User: The target is a Knr4/Smi1-like domain-containing protein from an unclassified Devosia.

Target sequence: MVTFFDPGPELDGAGGQRLERALGHALPGDYGAFLRSHNGGRPEPCYVPIPDFPGGIVDVQVLLGWGAKPQSSDIRWALPEVRARFPDDTLLPIAWDSSGNLFVLRFDDGRATAVEYADLLARPAEFHFVALSFTAFVNSLRSVPYS

Starting binder: MDKEYEEFREKLRRFFEKNPGLSEEEYEIIFLKLKKDFWDKVWYKNDLSPDSAKEIHMKLYDIFKEVLKEVKQ

The two are predicted to dock like this:
């Protein structure tokens, strides 16, 4: 069970339509449902395995929302930044980790194909597979030892 | 931020004392947990940018290396 603390503002139909227009593609149904029910937030548990990434695990510090606070949690802010950085890719930013690295939904031909982790500290930036869908990504969230 | 960084250092020392004899990878899991907690306190309050996130991560990682050195003597 994942709990989302500090959800974003309620997302109405107009807000969802604005996001899809900005993106240029429809949202996958599962991610769209997340935005309608929570529109961002801090997940608990928050750690996600990424087997082909050094160390094998990262955190999800915050899931982004449309119009969320602070500005860095706002898709309206993050989407233009990601597009400027990766103009040849079709990506929707969905979360940050505690290192300033990014989780994205990748699109191909208007369809979401994966959740990926972007290592922005790497030169050039490196993408690592996380999950086949937003639901699978959320279901992979887990706790880590030591207390 | 100096106070917050010193709180992070002391918390890291306490966790390492409670969990001796770990591998470097295992100590990095403790670092990840405490970095997440640090961000929960400052991110929400300060509207930090991704560039600020990277800068703070690097400073926390430096503190981690310093404390790890202390534990290993």
């Amino acid at each position: 069970m994942v709990t989302f603390f500090d959800p974003g503002p309620e997302l109405d139909g107009a807000g969802g339509q604005r996001l899809e227009r900005a993106l240029g593609h429809a949202l996958p149904g599962d991610y769209g449902a997340f935005l309608r029910s929570h529109n961002g937030g801090r997940p608990e548990p928050c750690y996600v395995p990424i087997p082909d990434f050094p160390g094998g695990i990262v955190d999800v510090q915050v899931l982004l929302g449309w119009g969320a606070k602070p500005q860095s949690s706002d898709i309206r802010w993050a989407l233009p930044e990601v597009r400027a950085r990766f103009p040849d890719d079709t990506l929707l930013p969905i979360a940050w980790d505690s290192s300033g690295n990014l989780f994205v939904l990748r699109f191909d031909d208007g369809r979401a194909t994966a959740v990926e982790y972007a290592d922005l500290l790497a030169r050039p930036a490196e993408f690592h597979f996380v999950a086949l869908s937003f639901t699978a990504f959320v279901n992979s969230l887990r706790s880590v030892p030591y207390s | 931020m100096d106070k917050e960084y010193e709180e992070f250092r002391e918390k890291l020392r306490r966790f390492f004392e409670k969990n001796p004899g770990l591998s470097e990878e295992e100590y990095e899991i403790i670092f990840l947990k405490l970095k997440k907690d640090f961000w929960d306190k400052v991110w929400y309050k300060n509207d930090l940018s991704p560039d600020s996130a990277k800068e703070i991560h690097m400073k926390l990682y430096d503190i981690f290396k310093e404390v790890l050195k202390e534990v290993k003597q």

Advisor: All structures and binding outcomes here are computed, with no experiment behind them.

User: What happens with isoleucine in place of the binder's Leu22, phenylalanine in place of Ile29 and tyrosine in place of Leu48?

Advisor: Predicted affinity falls sharply, so the starting design remains the incumbent. The two loop positions, 22 and 48, keep their partners, but Phe29, in the second helix, leaves the target's Val144 and Tyr146 for Ile57. The binder's Lys18 and Lys33 also lose hydrogen bonds to the target's C-terminal tail. The ring may be too bulky there.

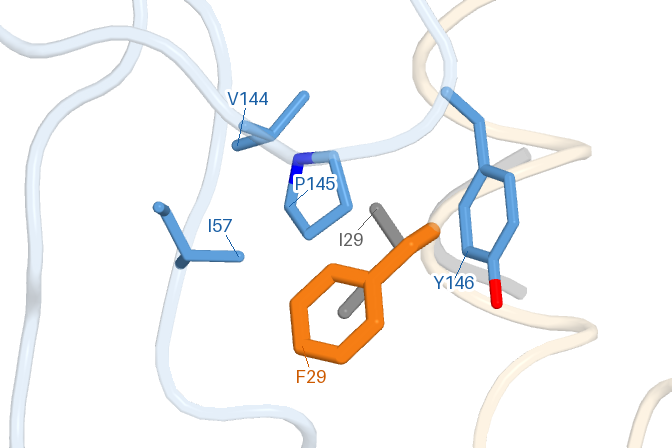
Phenylalanine in place of Ile29, with the old side chain gray, the new one orange, and target residues Ile57, Val144 and Tyr146 blue. In every panel, a dashed line is a polar contact in that particular model; the description keeps to bonds found in a majority of the models.

User: What about asparagine in place of Lys18, arginine in place of Lys33 and phenylalanine in place of Trp43?

Advisor: This mutant is predicted to weaken binding. Asn18, in the first helix, and Arg33 lack the hydrogen bonds the lysines make to the target's backbone at Ser147 and Tyr146. Phe43 still meets the target's Pro70 but loses Val62. Any of these losses could contribute.

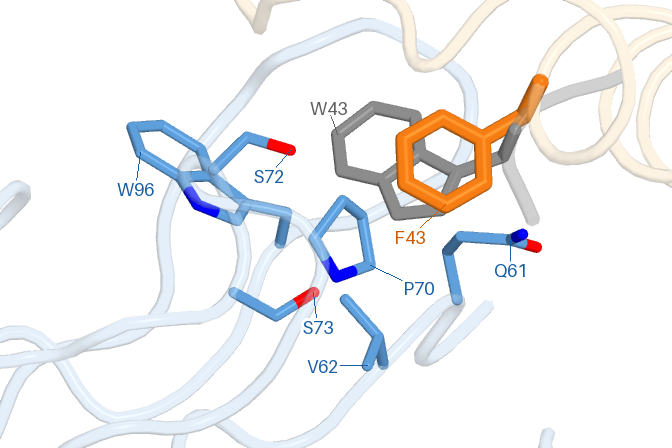
Phenylalanine in place of Trp43, near target Val62 and Pro70.

User: And leucine in place of Tyr44, aspartate in place of Pro50 and glutamate in place of Lys54?

Advisor: These mutations are predicted to be strongly deleterious, and the binder's placement becomes uncertain. In the incumbent, Tyr44 only grazes the target, while the third helix sets Pro50 against the target's Trp77 and Trp96, and Lys54 against Leu121. Carboxylates probably suit those hydrophobic surfaces poorly.

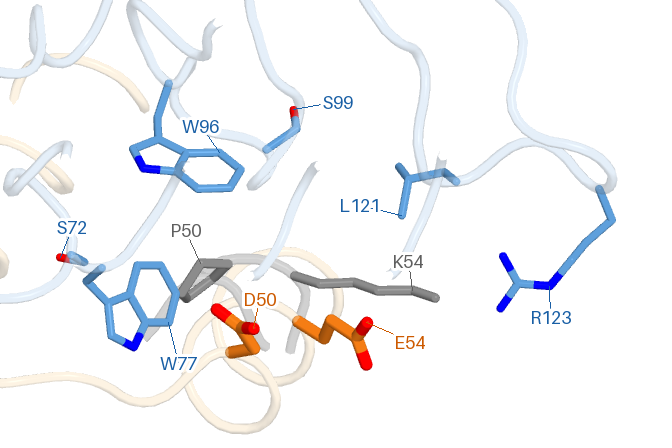
Aspartate in place of Pro50 and glutamate in place of Lys54, overlaid on the incumbent's pose near target Trp77, Trp96 and Leu121.

User: How does phenylalanine in place of Leu32 fare, with serine in place of His57?

Advisor: Predicted binding is greatly reduced, with no reliable binding position. Leu32 normally nestles against the target's strand residues Tyr47, Ile57, Val58 and Asp59, and His57 hydrogen-bonds to its Ser99. A ring might crowd the first site, and serine might fall short of the second.

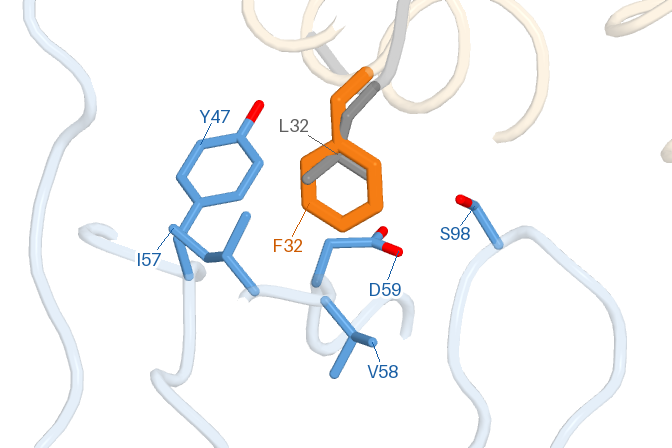
Phenylalanine in place of Leu32, beside target Tyr47, Ile57, Val58 and Asp59.

User: Suppose we have asparagine in place of Lys35, histidine in place of Trp39 and tyrosine in place of Asp47?

Advisor: The combination is predicted to diminish binding. Asn35 lacks lysine's hydrogen bond to the target's Ser99 and only brushes Ser98, perhaps for want of reach. His39 preserves the bond to the Ser98 backbone but loses Gln61. Tyr47, in the binder's loop, rests on the target's Pro70 as the aspartate does.

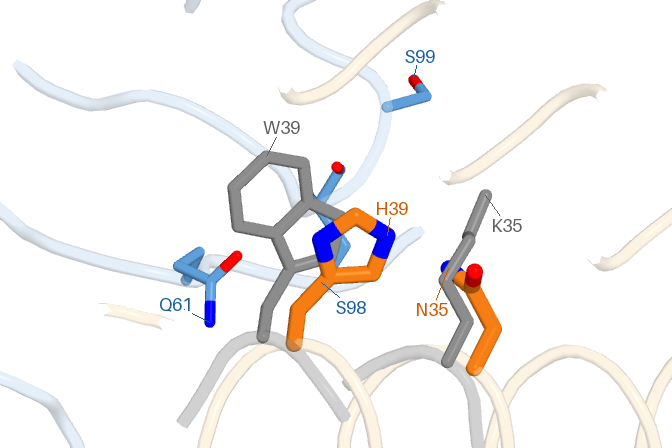
Histidine in place of Trp39 and asparagine in place of Lys35, near target Gln61, Ser98 and Ser99.

User: What of phenylalanine in place of Ile30, serine in place of Lys35 and lysine in place of Tyr44?

Advisor: Predicted affinity falls steeply. Phe30 loses most of isoleucine's contact with the target's Tyr146, and Ser35, another short side chain, gives up the Ser99 bond. Lys44 forms a salt bridge with the target's Asp6, but also sits near the positive Arg42, which may offset that gain.

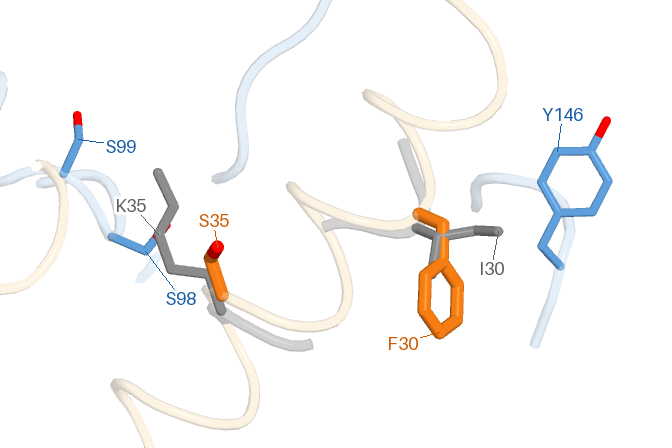
Serine in place of Lys35 and phenylalanine in place of Ile30, near target Ser98, Ser99 and Tyr146.

User: And tyrosine in place of Lys35, lysine in place of Trp43 and leucine in place of Lys54?

Advisor: This mutant is predicted to weaken binding severely, and its docking is too uncertain to read contacts from. The replaced residues meet the target's Ser98 and Ser99, Val62 and Pro70, and Leu121, respectively. A charge at 43, facing nonpolar residues, is one plausible cause.

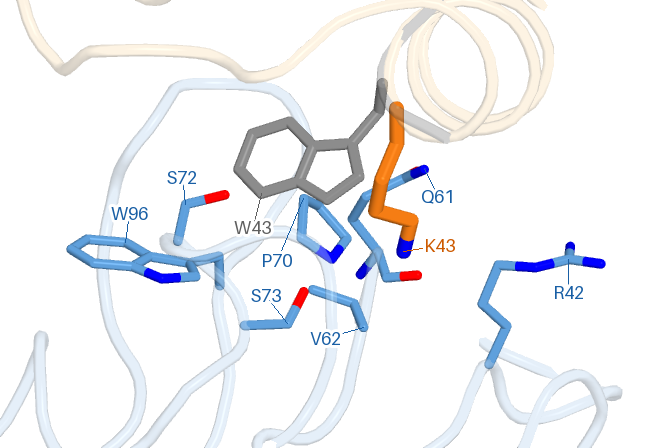
Lysine in place of Trp43, overlaid on the incumbent's pose near target Arg42, Val62, Pro70 and Trp96.

User: What comes of glycine in place of Phe15, glutamine in place of Lys33 and serine in place of Asp40?

Advisor: Predicted binding is reduced. Gln33 reproduces lysine's contacts with the target's Val144 and Tyr146. Gly15, however, loses the target's Ser147 and may destabilize the binder's first helix. Ser40 gives up a salt bridge to the target's Arg42 and a hydrogen bond to Gln61, though their importance cannot be separated out here.

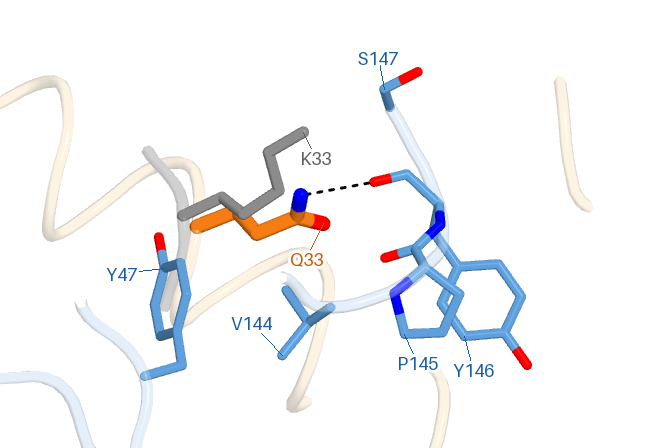
Glutamine in place of Lys33, beside target Val144 and Tyr146.

User: How about tyrosine in place of Leu22 and valine in place of Ile29?

Advisor: The pair is predicted to be deleterious. Both still touch the target's Tyr146, and Val29 retains Val144. Only the bond from the binder's Lys18 to the target's Ser147 disappears, so the contacts explain little.

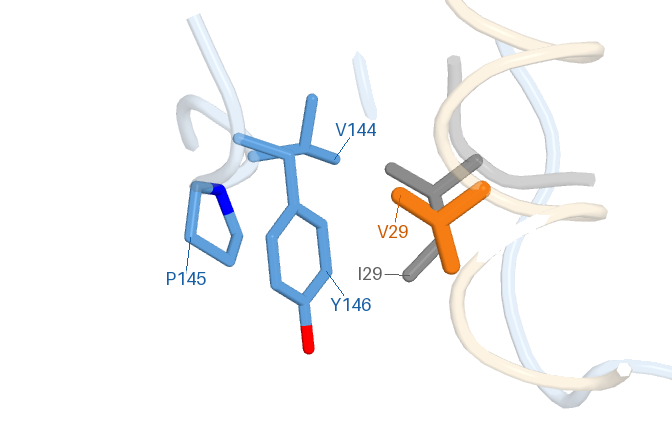
Valine in place of Ile29, beside target Val144 and Tyr146.

User: What about arginine in place of Asn19 and isoleucine in place of Trp39?

Advisor: Predicted affinity rises, and this mutant becomes the incumbent. Asn19 only skims the target's tail, and Arg19 has no lasting partner. Ile39 stays against the target's Ser98 but loses tryptophan's backbone hydrogen bond and Gln61 contact. Meanwhile, the binder's Lys35 and Lys36 gain hydrogen bonds to Ser98 and Gln61, so the smaller residue may let its neighbors settle. Lys18 loses its bond here too, suggesting that it is dispensable.

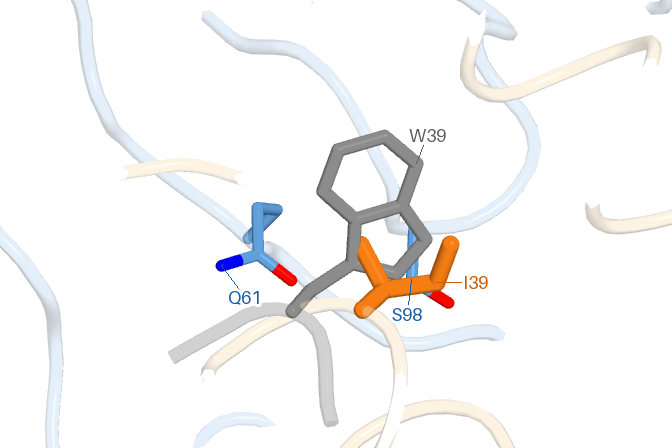
Isoleucine in place of Trp39, near target Gln61 and Ser98.

User: On that design, what do alanine in place of Asp40 and phenylalanine in place of Ser49 do?

Advisor: They are predicted to strengthen binding, and both carry forward. Ser49, in the loop before the third helix, has no regular partner, whereas Phe49 lies against the target's helical residues Gln71, Ser72 and Trp77. Covering that surface with an aromatic ring plausibly outweighs the bond to the target's Gln61 that Ala40 gives up. Alanine may also stabilize the second helix.

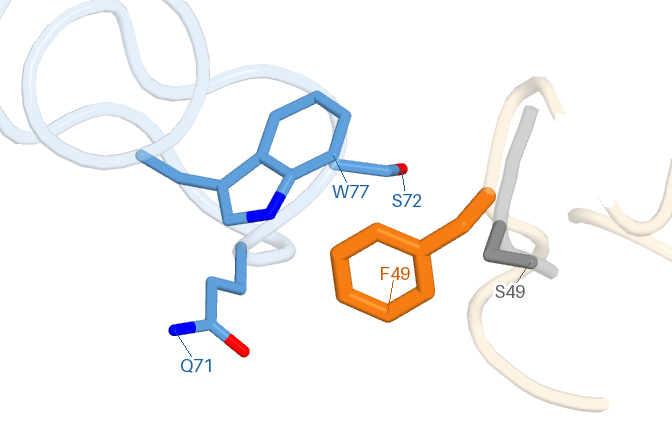
Phenylalanine in place of Ser49, against target Gln71, Ser72 and Trp77.

User: And arginine in place of Lys54 with leucine in place of Met58?

Advisor: Predicted binding is essentially unchanged, so the incumbent stays. Arg54 keeps the target's Leu121, adds Leu120 and hydrogen-bonds to the Gly100 backbone. Leu58 also reaches Leu121. But the arginine approaches the target's Arg85, and repulsion may cancel those gains.

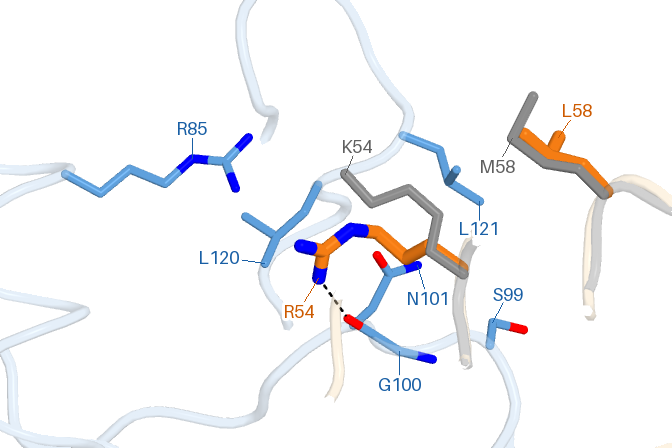
Arginine in place of Lys54 and leucine in place of Met58, near target Arg85, Gly100, Leu120 and Leu121.

User: What happens with glutamine in place of Asp47, methionine in place of Phe49 and tryptophan in place of His57?

Advisor: Predicted affinity falls. In the incumbent, Asp47 hydrogen-bonds to the target's Ser72 side chain and the backbone of Gln71 and Ser72, whereas Gln47 retains only contact with Pro70. Met49 loses Gln71, and the binder's Lys33 loses its bonds to the target's tail. Trp57 keeps the Ser99 bond and adds Leu121, apparently without compensating.

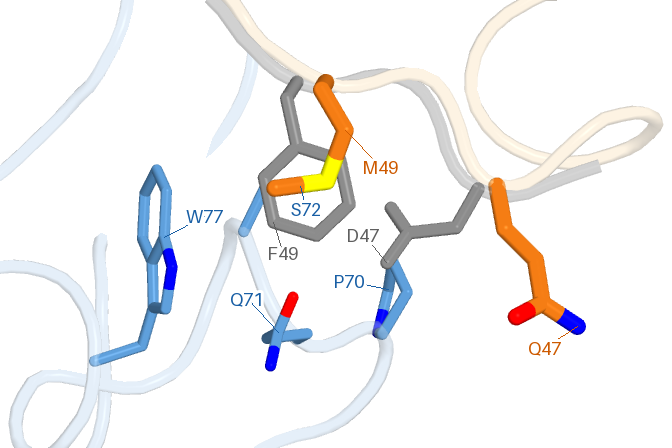
Methionine in place of Phe49 and glutamine in place of Asp47, near target Pro70, Gln71, Ser72 and Trp77.

User: What about aspartate in place of Glu26 and glutamate in place of Lys36?

Advisor: These are predicted to diminish binding. Asp26 preserves the hydrogen bond to the target's Tyr146. Glu36 touches the same target residues as lysine, Cys46, Tyr47 and Asp59, but brings a negative charge beside that aspartate, a likely penalty. The binder's Lys33 again loses its bonds to the tail.

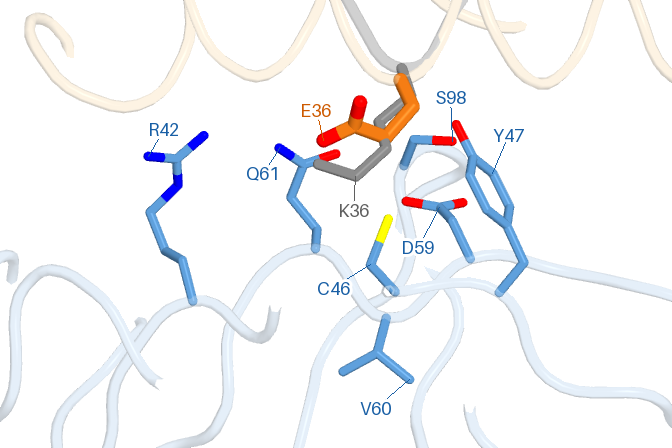
Glutamate in place of Lys36, beside target Cys46, Tyr47 and Asp59.

User: And lysine in place of Glu6, leucine in place of Trp43 and arginine in place of Lys54?

Advisor: The set is predicted to be beneficial and gives a new incumbent. Position 6, in the first helix, stays clear of the target. Leu43 keeps only the target's Trp96, shedding Arg42, Val62, Pro70 and Ser72. Arg54 again adds Gly100 and Leu120, near Arg85. Since those same contacts brought no predicted gain alongside Leu58, the arginine cannot take the credit alone, and the cause is unclear.

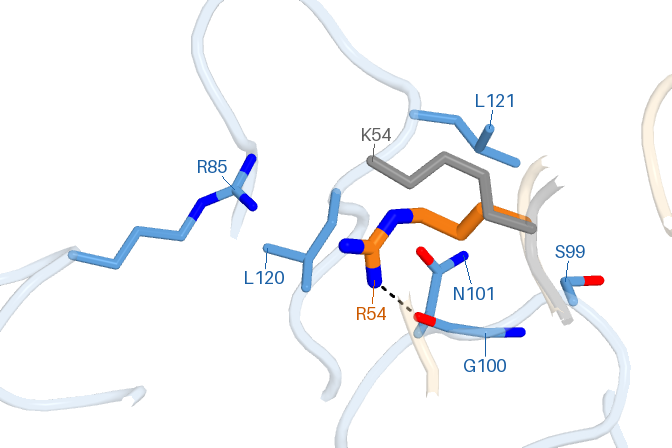
Arginine in place of Lys54, near target Arg85, Gly100, Leu120 and Leu121.

User: How do leucine in place of Phe15, threonine in place of Lys36 and tryptophan in place of Tyr44 fare?

Advisor: They are predicted to be neutral and are not kept. Position 15 is off the interface either way. Thr36 loses the target's Cys46 and a hydrogen bond to Gln61 but forms one to Tyr47, suggesting that this site tolerates an uncharged polar residue. Trp44 adds contact with the target's Arg42, Val62 and Pro70, without a net predicted gain.

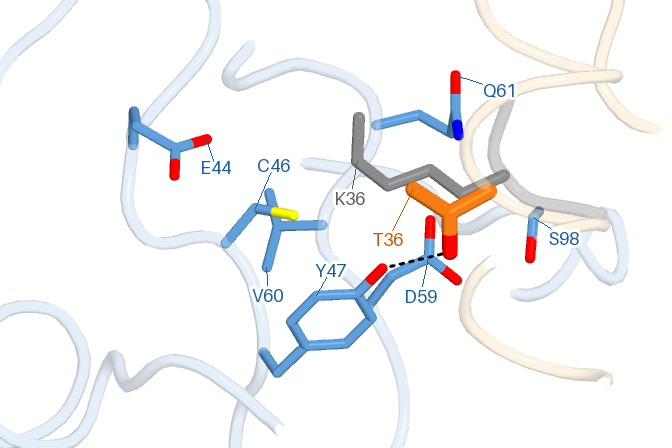
Threonine in place of Lys36, near target Cys46, Tyr47, Asp59 and Gln61.

User: What about tryptophan in place of Tyr44 with leucine in place of Met58?

Advisor: Predicted affinity holds about level, leaving the incumbent in place. Trp44 reaches the target's Asp6 and Arg42, where tyrosine has no consistent contact, and Leu58 meets Leu121 just as methionine does. Extra surface at 44 seems to matter little.

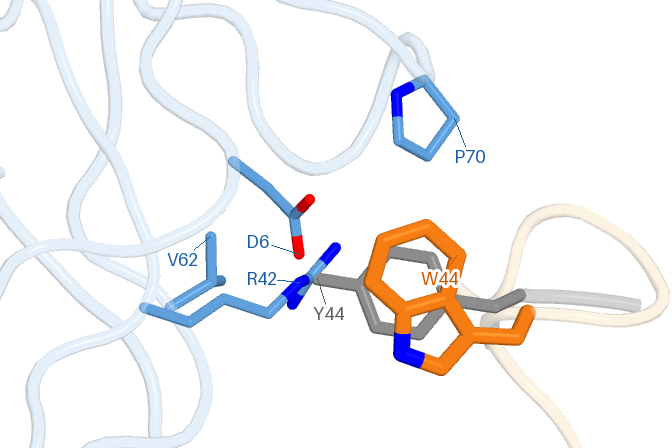
Tryptophan in place of Tyr44, near target Asp6 and Arg42.

User: Which design is best overall?

Advisor: The incumbent, carrying Lys6, Arg19, Ile39, Ala40, Leu43, Phe49 and Arg54. Its predicted binding is greatly improved over the start, and its interface is modelled with confidence.

Final binder: MDKEYKEFREKLRRFFEKRPGLSEEEYEIIFLKLKKDFIAKVLYKNDLFPDSAREIHMKLYDIFKEVLKEVKQ

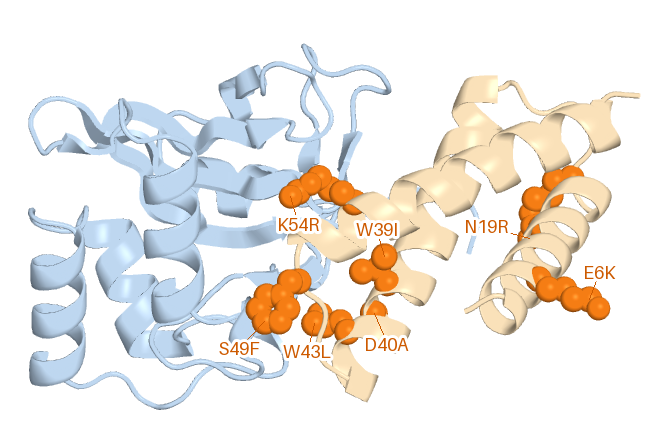
The final complex, with the target pale blue, the binder pale orange, and side chains that differ from the start as orange spheres.

User: So what does this target want from a binder?

Advisor: The predictions favor a long second helix, supported by the loop and helix that follow. Mutations always came in groups, so each positional preference is an inference.

At the target's tail, they favor aliphatic Leu22, Ile29 and Ile30 around Val144 and Tyr146, with Glu26 and Lys33 supplying hydrogen bonds. In the middle, they favor Leu32 against the target's strands, a long hydrogen-bond donor at 35 for Ser99, and lysine or threonine at 36 near Asp59. Medium-sized hydrophobic residues at 39 and 43 suit the target's Trp96.

Farther along, they favor Asp47 bonding to the target's Gln71 and Ser72, an aromatic ring at 49 against Trp77, and Pro50 against Trp77 and Trp96. A long basic residue at 54 and methionine or leucine at 58 cover the target's Leu121, while His57 meets Ser99.

The predictions argue against phenylalanine at 29, 30 or 32, short side chains at 35, lysine at 43, and acids at 36, 50 or 54.